# An antibody against a LAGLIDADG endonuclease domain: notes on the interface

An aspartate on a target helix is the most distinctive feature of this site: the starting antibody meets it with an arginine, a tyrosine and, less comfortably, an aspartate of its own. The target is a homing endonuclease LAGLIDADG domain-containing protein, from a family of DNA-cutting enzymes. Nothing here is measured in a lab; the structures are computed, and each effect is called from a prediction model's own rating of the interface.

Target sequence: MLFVKLEPGYILGFVEGEGTFNLVRYPEGRIRPQFLVFNTNREILESIKETLKVNAPIFEVSRVEDLIKRTKNTYRLQVRSKEDLVKVVRFFEKRRPIVKRDDYKIFKDCFDNWITKR

Starting antibody, heavy and light variable domains: VH: QVQLQETGGGLVQPGASMKLSCKASGFNFDLYDMYWVRQRPGQGLEWVAWIEALTDGTDYNDKVKGRATITRDTSSNTAYLQMSSLTSEDTAVYYCARDLAGFDYWGQGTTVTVSS VL: DIVLTQTPLTLPVSPGQRATISCRASQSLLSEGITNLQWYQQKPGQPPKLLVYWASKLASGVPARFSGSGSGTDFTLTIHPVEPEDFATYFCQQGRKLPLTFGGGTKLEIK

Folding the sequences together gives this model.
């Protein structure tokens, strides 16, 4: 399947609007970083996935308000693996978020802690 | 900007119930764990309840377990705390807080006073 | 439950001086490479404000005069130099295990 390779500036702008850098807390106390991108257009998420060279899954998300407001389903690209997050960090270390810089800092601190622990 | 706003506090009688609301804006509400933390007059901070992002898993302080329920409505970006069988020990300022690495955003708090 | 004990309860200092606040945990706060100890500032009539996460990481927008240190069970928050706006109550908090717990607070006062 071929998807359009996106310009780096487009991805940065898209993530500032539609992306999230945050953490997952597991019941046993592990804390792990995650990177999420939401959109109603699955194809743009596939293009982001191909451009970043990540293998992360894309989930379909349905909400009750979508039925009431006649809105399209939303898709979520969900990046959690160490291998894929290395690629996400490489991308955004060269292109630091402005709007989401505080969340990115915390995400990056968590990632750095995880990568050094082995 | 990230903002949290609590409502629903006030004067209540012992044995009554309350329902507090926490309206969120400026971030993707569904993706963050939310907490309720309270502070008795002139005292420290005490965790009350937690709701897990995406899964809606919950847990409670033993002091409120069995009479407290934390919920959220992602369509309105609102978290709720409902408590029953209130006593004077529940008199406090109730805060909601977003969890990322620690509680990076708090509401202004809503005061619940349980009359004796 | 993890008990956090803060000392001192009240710390009088003059602006320009160094303030050091201690927090001791009943169990190690280290898990999977993260020391899950936070510091908050609270002024009267206001919610707490996050200053430090994971023992030593400054939260965004927090001045560099604040620093956190420590590992395992013994932690400190240092303010140097103390500014007039820093007179407040400070709380430590552990996030390693439920129930999440807070220290009893340290009131930083003008002397």
């Amino acid at each position: 399947m071929l998807f359009v390779k996106l310009e780096p500036g487009y991805i940065l702008g898209f993530v500032e609007g539609e992306g999230t850098f945050n953490l997952v807390r597991y019941p046993e106390g592990r804390i792990r970083p995650q990177f999420l991108v939401f959109n109603t257009n699955r194809e743009i998420l596939e293009s982001i996935k191909e451009t970043l060279k990540v293998n992360a899954p894309i989930f379909e998300v349905s909400r009750v308000e979508d039925l009431i407001k006649r809105t399209k389903n939303t898709y979520r690209l969900q990046v959690r693996s160490k291998e894929d997050l290395v690629k996400v960090v490489r991308f955004f270390e060269k292109r630091r978020p402005i709007v989401k810089r505080d969340d990115y800092k915390i995400f990056k601190d968590c990632f750095d802690n995880w990568i050094t622990k082995r | 900007q990230v903002q949290l706003q609590e409502t629903g506090g006030g004067l209540v009688q012992p044995g009554a119930s309350m329902k507090l609301s926490c309206k969120a804006s400026g971030f993707n509400f569904d993706l963050y764990d939310m907490y309720w933390v309270r502070q008795r007059p002139g005292q420290g901070l005490e965790w009350v309840a937690w709701i897990e992002a995406l899964t809606d898993g919950t847990d409670y302080n033993d002091k409120v377990k069995g009479r407290a329920t934390i919920t959220r409505d992602t369509s309105s970006n609102t978290a709720y705390l409902q408590m029953s069988s209130l006593t004077s020990e529940d008199t406090a300022v109730y805060y909601c807080a977003r969890d990322l690495a620690g509680f990076d955003y708090w509401g202004q708090g809503t005061t619940v006073t349980v009359s004796s | 439950d993890i008990v956090l004990t803060q000392t001192p309860l009240t710390l009088p200092v003059s602006p320009g001086q160094r303030a050091t606040i201690s927090c001791r945990a009943s169990q190690s706060l280290l898990s999977e490479g993260i020391t899950n100890l936070q510091w908050y500032q609270q002024k009267p009539g206001q919610p707490p404000k996050l200053l430090v996460y994971w023992a030593s990481k400054l939260a965004s927008g927090v001045p560099a005069r604040f620093s956190g240190s420590g590992s395992g069970t013994d932690f400190t928050l240092t303010i140097h130099p103390v500014e007039p706006e820093d007179f407040a109550t400070y709380f430590c908090q552990q996030g390693r295990k439920l129930p999440l717990t807070f220290g009893g607070g340290t009131k930083l006062e003008i002397k």

Binder residues carry the prefix H: or L: and are numbered sequentially along each chain; target residues have no prefix. The aspartate is D103, paired with H:R98. Around it lie three other surfaces: strands bearing T20, N22, L36 and F38; a basic stretch with R25, R30 and R32; and a helix with I106 and D109.

## CDR-H1 over the strands

The first edit is H:L31→M, in CDR-H1 above the strands. The edited design outperforms the starting one in silico and becomes the template. Leucine packs on T20, L36 and F38, while its backbone hydrogen-bonds to N22. Methionine keeps the backbone bond and the packing on T20 and F38 but loses L36. Both side chains are nonpolar, and the contacts alone don't explain the gain.

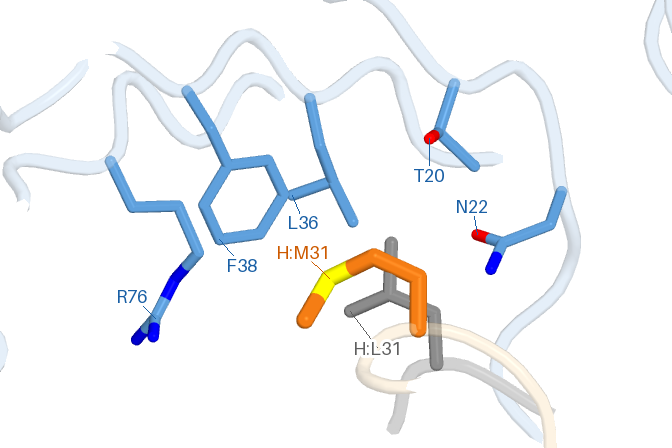
H:L31→M, with the old side chain in gray, the new one in orange and target residues T20, N22, L36, F38 and R76 in blue. Each close-up shows one of several predicted models, with close polar atoms joined by dashes; the description keeps to bonds found in a majority of the models.

## The light-chain flank

The next design carries L:L58→I, in CDR-L2 near K105. Predicted binding is unchanged, so the template stays. Leucine makes only slight contact with K105; isoleucine's backbone hydrogen-bonds to it. The two side chains are alike in size and polarity, which probably leaves little to separate them at this thinly contacted spot.

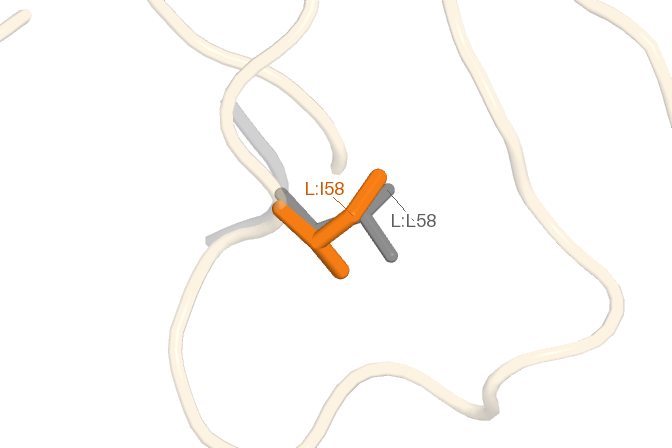
L:L58→I, with no target residue close enough to be drawn.

Two edits then arrive together: L:E32→D in CDR-L1, facing the basic strand, and L:G95→N in CDR-L3, near R25. The modelled interaction gets stronger, and the pair is carried forward. L:E32 packs on R30, forms a salt bridge with R32 and hydrogen-bonds to N113 through its backbone. L:D32 keeps all of that and adds a salt bridge and a backbone hydrogen bond to K117. At position 95, glycine's backbone hydrogen bond to R25 gives way to a faint touch from asparagine. The extra charge pairing at L:32 is a plausible reason for the gain, but this design can't divide the credit between the two edits.

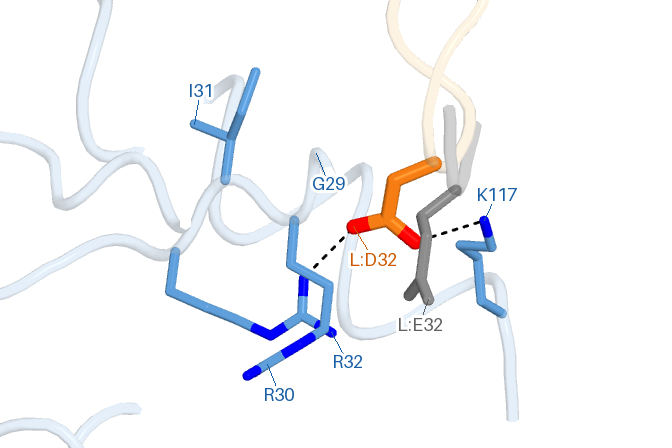
L:E32→D, with target residues G29, R30, I31, R32 and K117.

## T20 and its neighbors

H:31 comes up again, now as H:M31→N. The edit is computed to be favorable, and asparagine enters the template. Methionine packs on L36, F38 and R76, with its backbone bonded to N22. Asparagine keeps the backbone bond, packs on T20, L36 and F38, and adds a side-chain hydrogen bond to T20. Some contacts disappear elsewhere, including H:N28 on F38 and H:L100 on L23. A likely reason for the gain is that asparagine's polar group can bond with T20, which neither leucine nor methionine can do through its side chain.

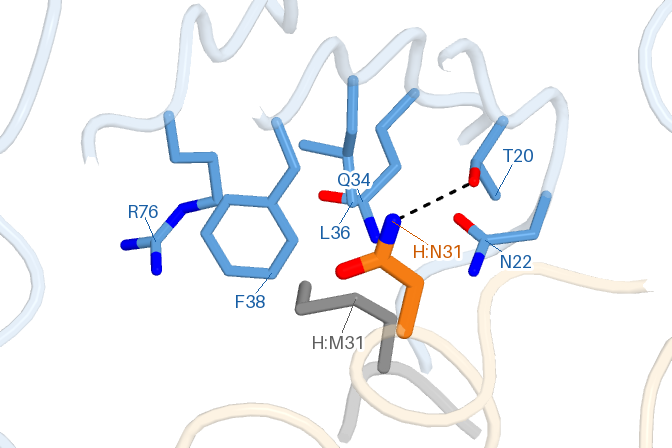
H:M31→N, with target residues T20, N22, Q34, L36, F38 and R76.

## R32 and K105 on the light-chain side

This design pairs L:D32→Y, opposite the basic strand, with L:Y53→K, a framework position beside CDR-L2. Predicted binding is far weaker, and the template stands. In the template, L:D32 forms salt bridges with R32 and K117, while L:Y53 hydrogen-bonds to K105 and D109 and packs on I106. The edited antibody has no reliably modelled placement, so its new contacts can't be read. Removing a negative charge near R32 and adding a positive one near K105 could both hurt, but the edits aren't separated here.

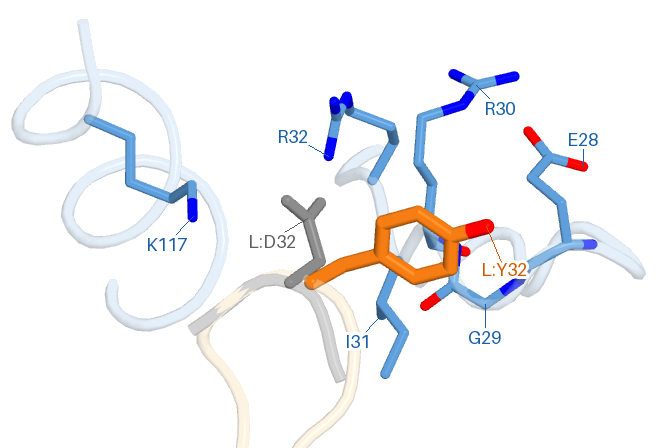
L:D32→Y laid onto the earlier design's pose, with target residues E28, G29, R30, I31, R32 and K117.

## From the strands to the D103 helix

H:L54→W places a large aromatic ring in CDR-H2, near the outer strands. The edited design underperforms the template in silico and is set aside. Leucine packs on R76; tryptophan reaches F38, V61 and R63 instead. The new packing comes with a loss nearby, as H:N31 no longer packs on L36. The added bulk may disturb its neighbors, though the contacts only hint at this.

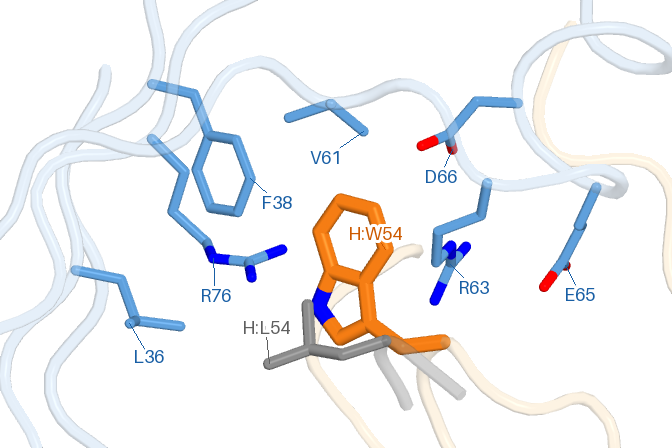
H:L54→W, with target residues L36, F38, V61, R63, E65, D66 and R76.

H:L100→K changes CDR-H3, where the heavy chain meets D103 and I106. The modelled interaction becomes much weaker, and leucine stays. H:L100 packs on N22, D103 and I106, and its backbone hydrogen-bonds to R25. Lysine gains a salt bridge with D103 and a hydrogen bond to the backbone of F21, yet loses the packing on N22 and the bond to R25. A charge match isn't enough here, probably because a charged side chain is a poor substitute for a nonpolar one beside I106.

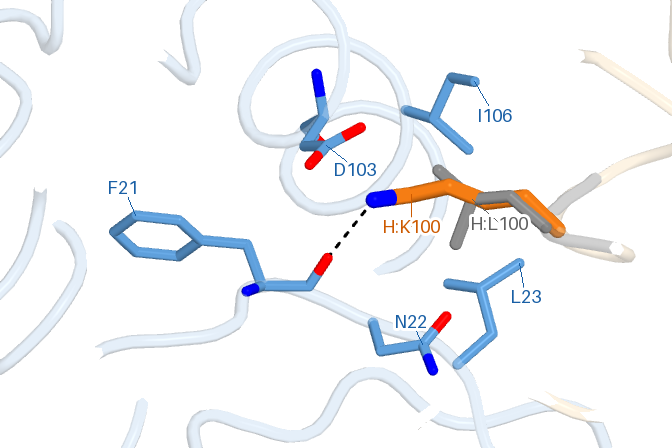
H:L100→K, with target residues F21, N22, L23, D103 and I106.

## R25 and F38

L:N95→G returns CDR-L3 to its starting residue, this time as a lone edit. It is computed to be neutral, and the template keeps asparagine. L:N95 only grazes R25, and glycine has no steady target contact. Three contacts elsewhere also fade, among them the hydrogen bond from L:S31 to the backbone of G29. With so little touching at position 95, a small effect is unsurprising.

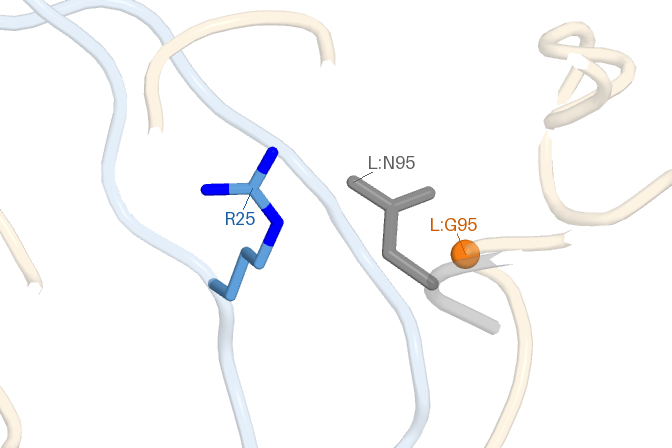
L:N95→G, with target residue R25.

H:D30→R reverses a charge in CDR-H1, close to R63. Predicted binding is stronger, and arginine joins the template. Aspartate forms a salt bridge with R63; arginine gives that up and packs on F38, while H:Y32 loses its packing on N22. The long arginine side chain may find useful contact against the aromatic F38, but the lost salt bridge makes this gain only partly explained.

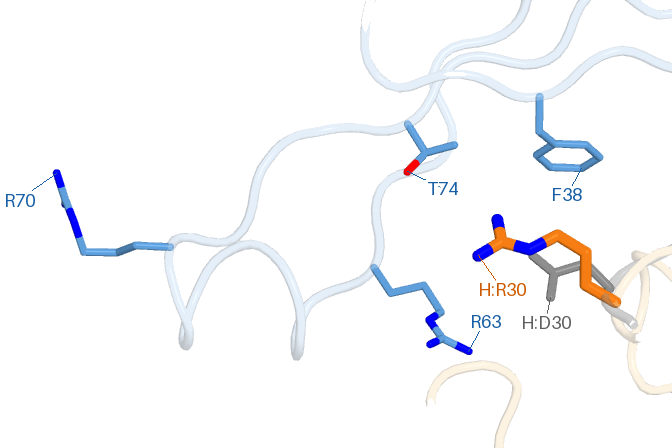
H:D30→R, with target residues F38, R63, R70 and T74.

## The rim from E28 to D102

L:D32→Y now appears alone. This time the modelled interaction neither gains nor loses strength, and aspartate stays. L:D32 packs on R30 and pairs with R32 and K117; tyrosine gives up those salt bridges and packs on E28, G29 and R30. Both residues keep the backbone bond to N113. Tyrosine's broader packing may offset the lost charge pairing. The result also casts suspicion on L:Y53→K in the earlier joint failure, or on the combination, although the template has since changed at H:30.

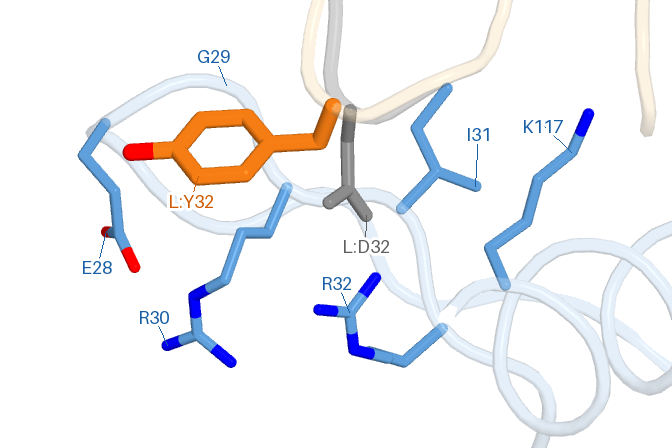
L:D32→Y, with target residues E28, G29, R30, I31, R32 and K117.

L:N95→A tests another small side chain near R25. Predicted binding holds level, so asparagine remains. Both residues graze R25. Elsewhere, H:Y32 regains packing on N22 while L:N36 loses a hydrogen bond to R25. The weak contact at position 95 again fits the lack of effect.

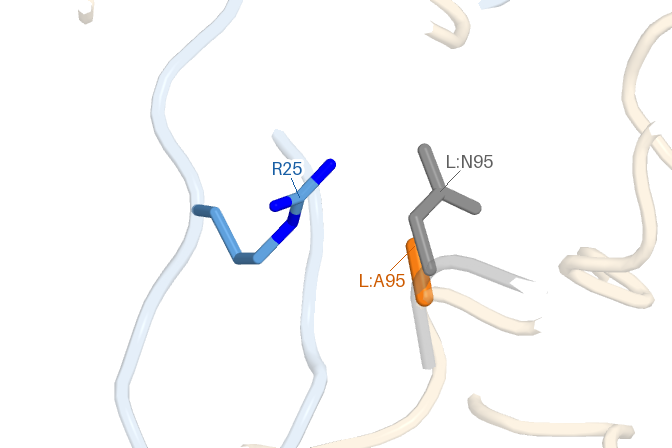
L:N95→A, with target residue R25.

L:S60→G trims a CDR-L2 side chain beside D102. The edited design performs on a par with the template in silico and isn't carried forward. Serine hydrogen-bonds to D102 and packs on it; glycine has no side chain to do so and only skims the residue. That bond appears to add little to the prediction.

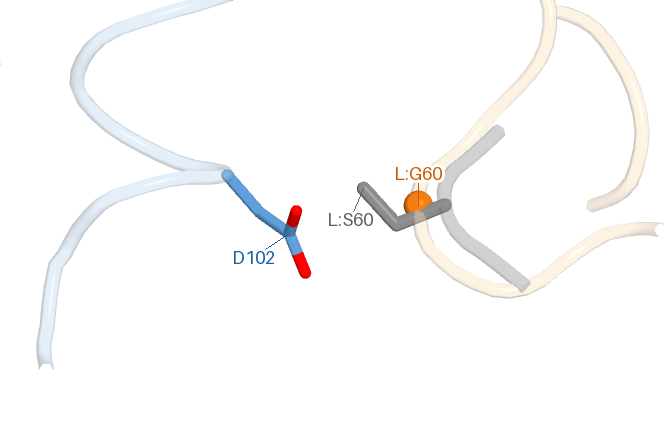
L:S60→G, with target residue D102.

## Where CDR-H1 and CDR-L1 share the site

Three edits come together: H:Y32→F in CDR-H1, L:S31→V in CDR-L1 and L:Y53→L beside CDR-L2. As a set they are computed to be favorable, and all three enter the template. H:Y32 packs on T20 and hydrogen-bonds to D103; phenylalanine drops that bond and packs on T20 and N22. L:S31 trades a hydrogen bond to the backbone of G29 for valine's packing on G29 and R30. L:Y53 loses its bonds to K105 and D109, but leucine keeps the packing on I106. Nearby, L:K57 gains a salt bridge with D109. Each edit replaces a polar group with a nonpolar side chain, so better packing may outweigh the lost bonds, but no single edit can claim the gain.

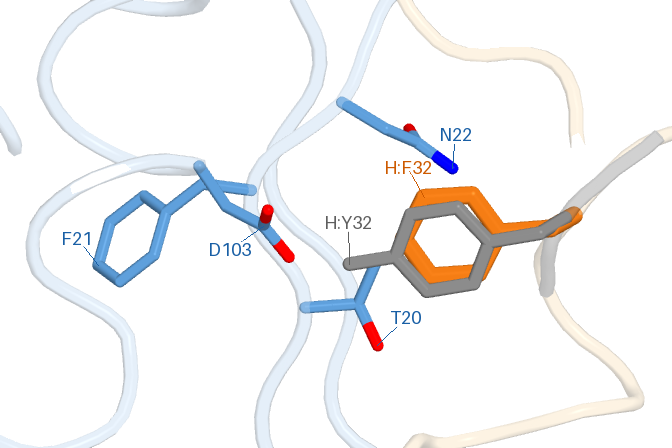
H:Y32→F, with target residues T20, F21, N22 and D103.

Another triple follows: H:F32→Q in CDR-H1, L:I34→V in CDR-L1 and L:N95→W in CDR-L3. Predicted binding is weaker, and the template is kept. Glutamine hydrogen-bonds to N22 but loses phenylalanine's packing on T20 and N22. Valine, shorter than isoleucine, has only light contact with I31 and N113. Tryptophan packs on R25 without the backbone bond that asparagine makes in this template. Reduced nonpolar contact at H:32 and L:34 is a reasonable suspect, but the three effects can't be separated.

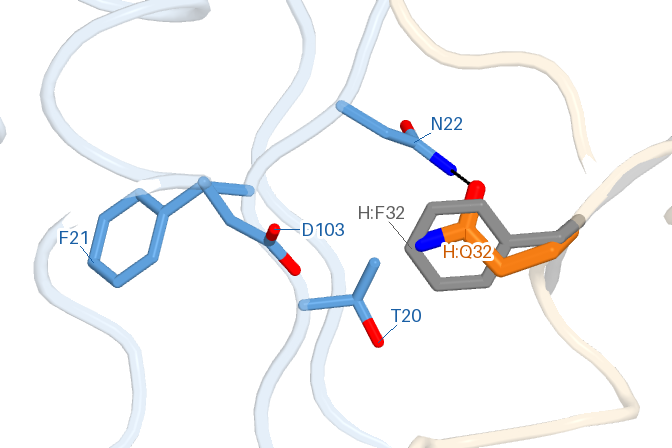
H:F32→Q, with target residues T20, F21, N22 and D103.

## The final design

The best design is the template holding H:R30, H:N31, H:F32, L:V31, L:D32, L:L53 and L:N95. Its predicted binding is far stronger than the starting antibody's, and its interface is modelled with confidence.

Final antibody, heavy and light variable domains: VH: QVQLQETGGGLVQPGASMKLSCKASGFNFRNFDMYWVRQRPGQGLEWVAWIEALTDGTDYNDKVKGRATITRDTSSNTAYLQMSSLTSEDTAVYYCARDLAGFDYWGQGTTVTVSS VL: DIVLTQTPLTLPVSPGQRATISCRASQSLLVDGITNLQWYQQKPGQPPKLLVLWASKLASGVPARFSGSGSGTDFTLTIHPVEPEDFATYFCQQNRKLPLTFGGGTKLEIK

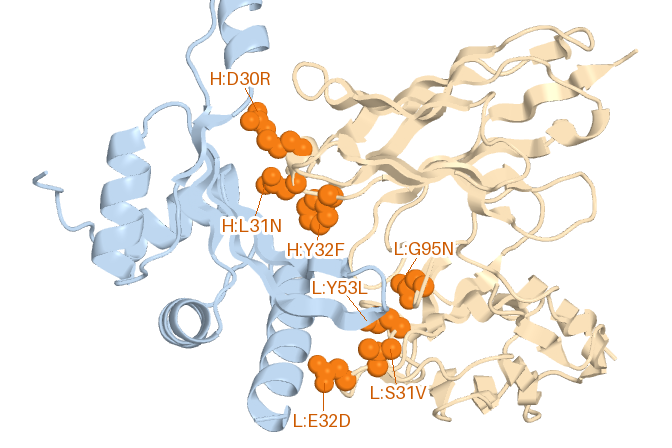
The whole final complex, with the target in pale blue, the binder in pale orange and the side chains that differ from the start as orange spheres.

## What this target wants from a binder

The predictions favor a CDR-H1 that combines packing with a well-placed polar group. At H:31, asparagine does best of the three residues tried, bonding to T20 while packing on L36 and F38. At H:30, arginine is preferred to aspartate, for reasons only partly visible. At H:32, an aromatic residue that packs on T20 and N22 looks suitable, although both edits there came in groups.

Near D103 and I106, H:100 should stay nonpolar: lysine is strongly disfavored even with a salt bridge to D103. H:R98 already supplies that charge pairing. H:54 favors leucine over bulky tryptophan.

On the light chain, L:32 accepts either an aspartate that pairs with R32 or a tyrosine that packs along the strand. Nonpolar residues at L:31, L:34 and L:53 fit the predictions, with the doubt that grouped edits leave; lysine at L:53 is best avoided on the same terms. L:58 and L:60 tolerate the small changes tried, as does L:95, where glycine, alanine and asparagine perform alike and tryptophan appears only in a weaker group. The broad lesson is to match the target's charges at the edges, keep nonpolar packing against I106, and not expect a new hydrogen bond or salt bridge to make up for packing that is lost.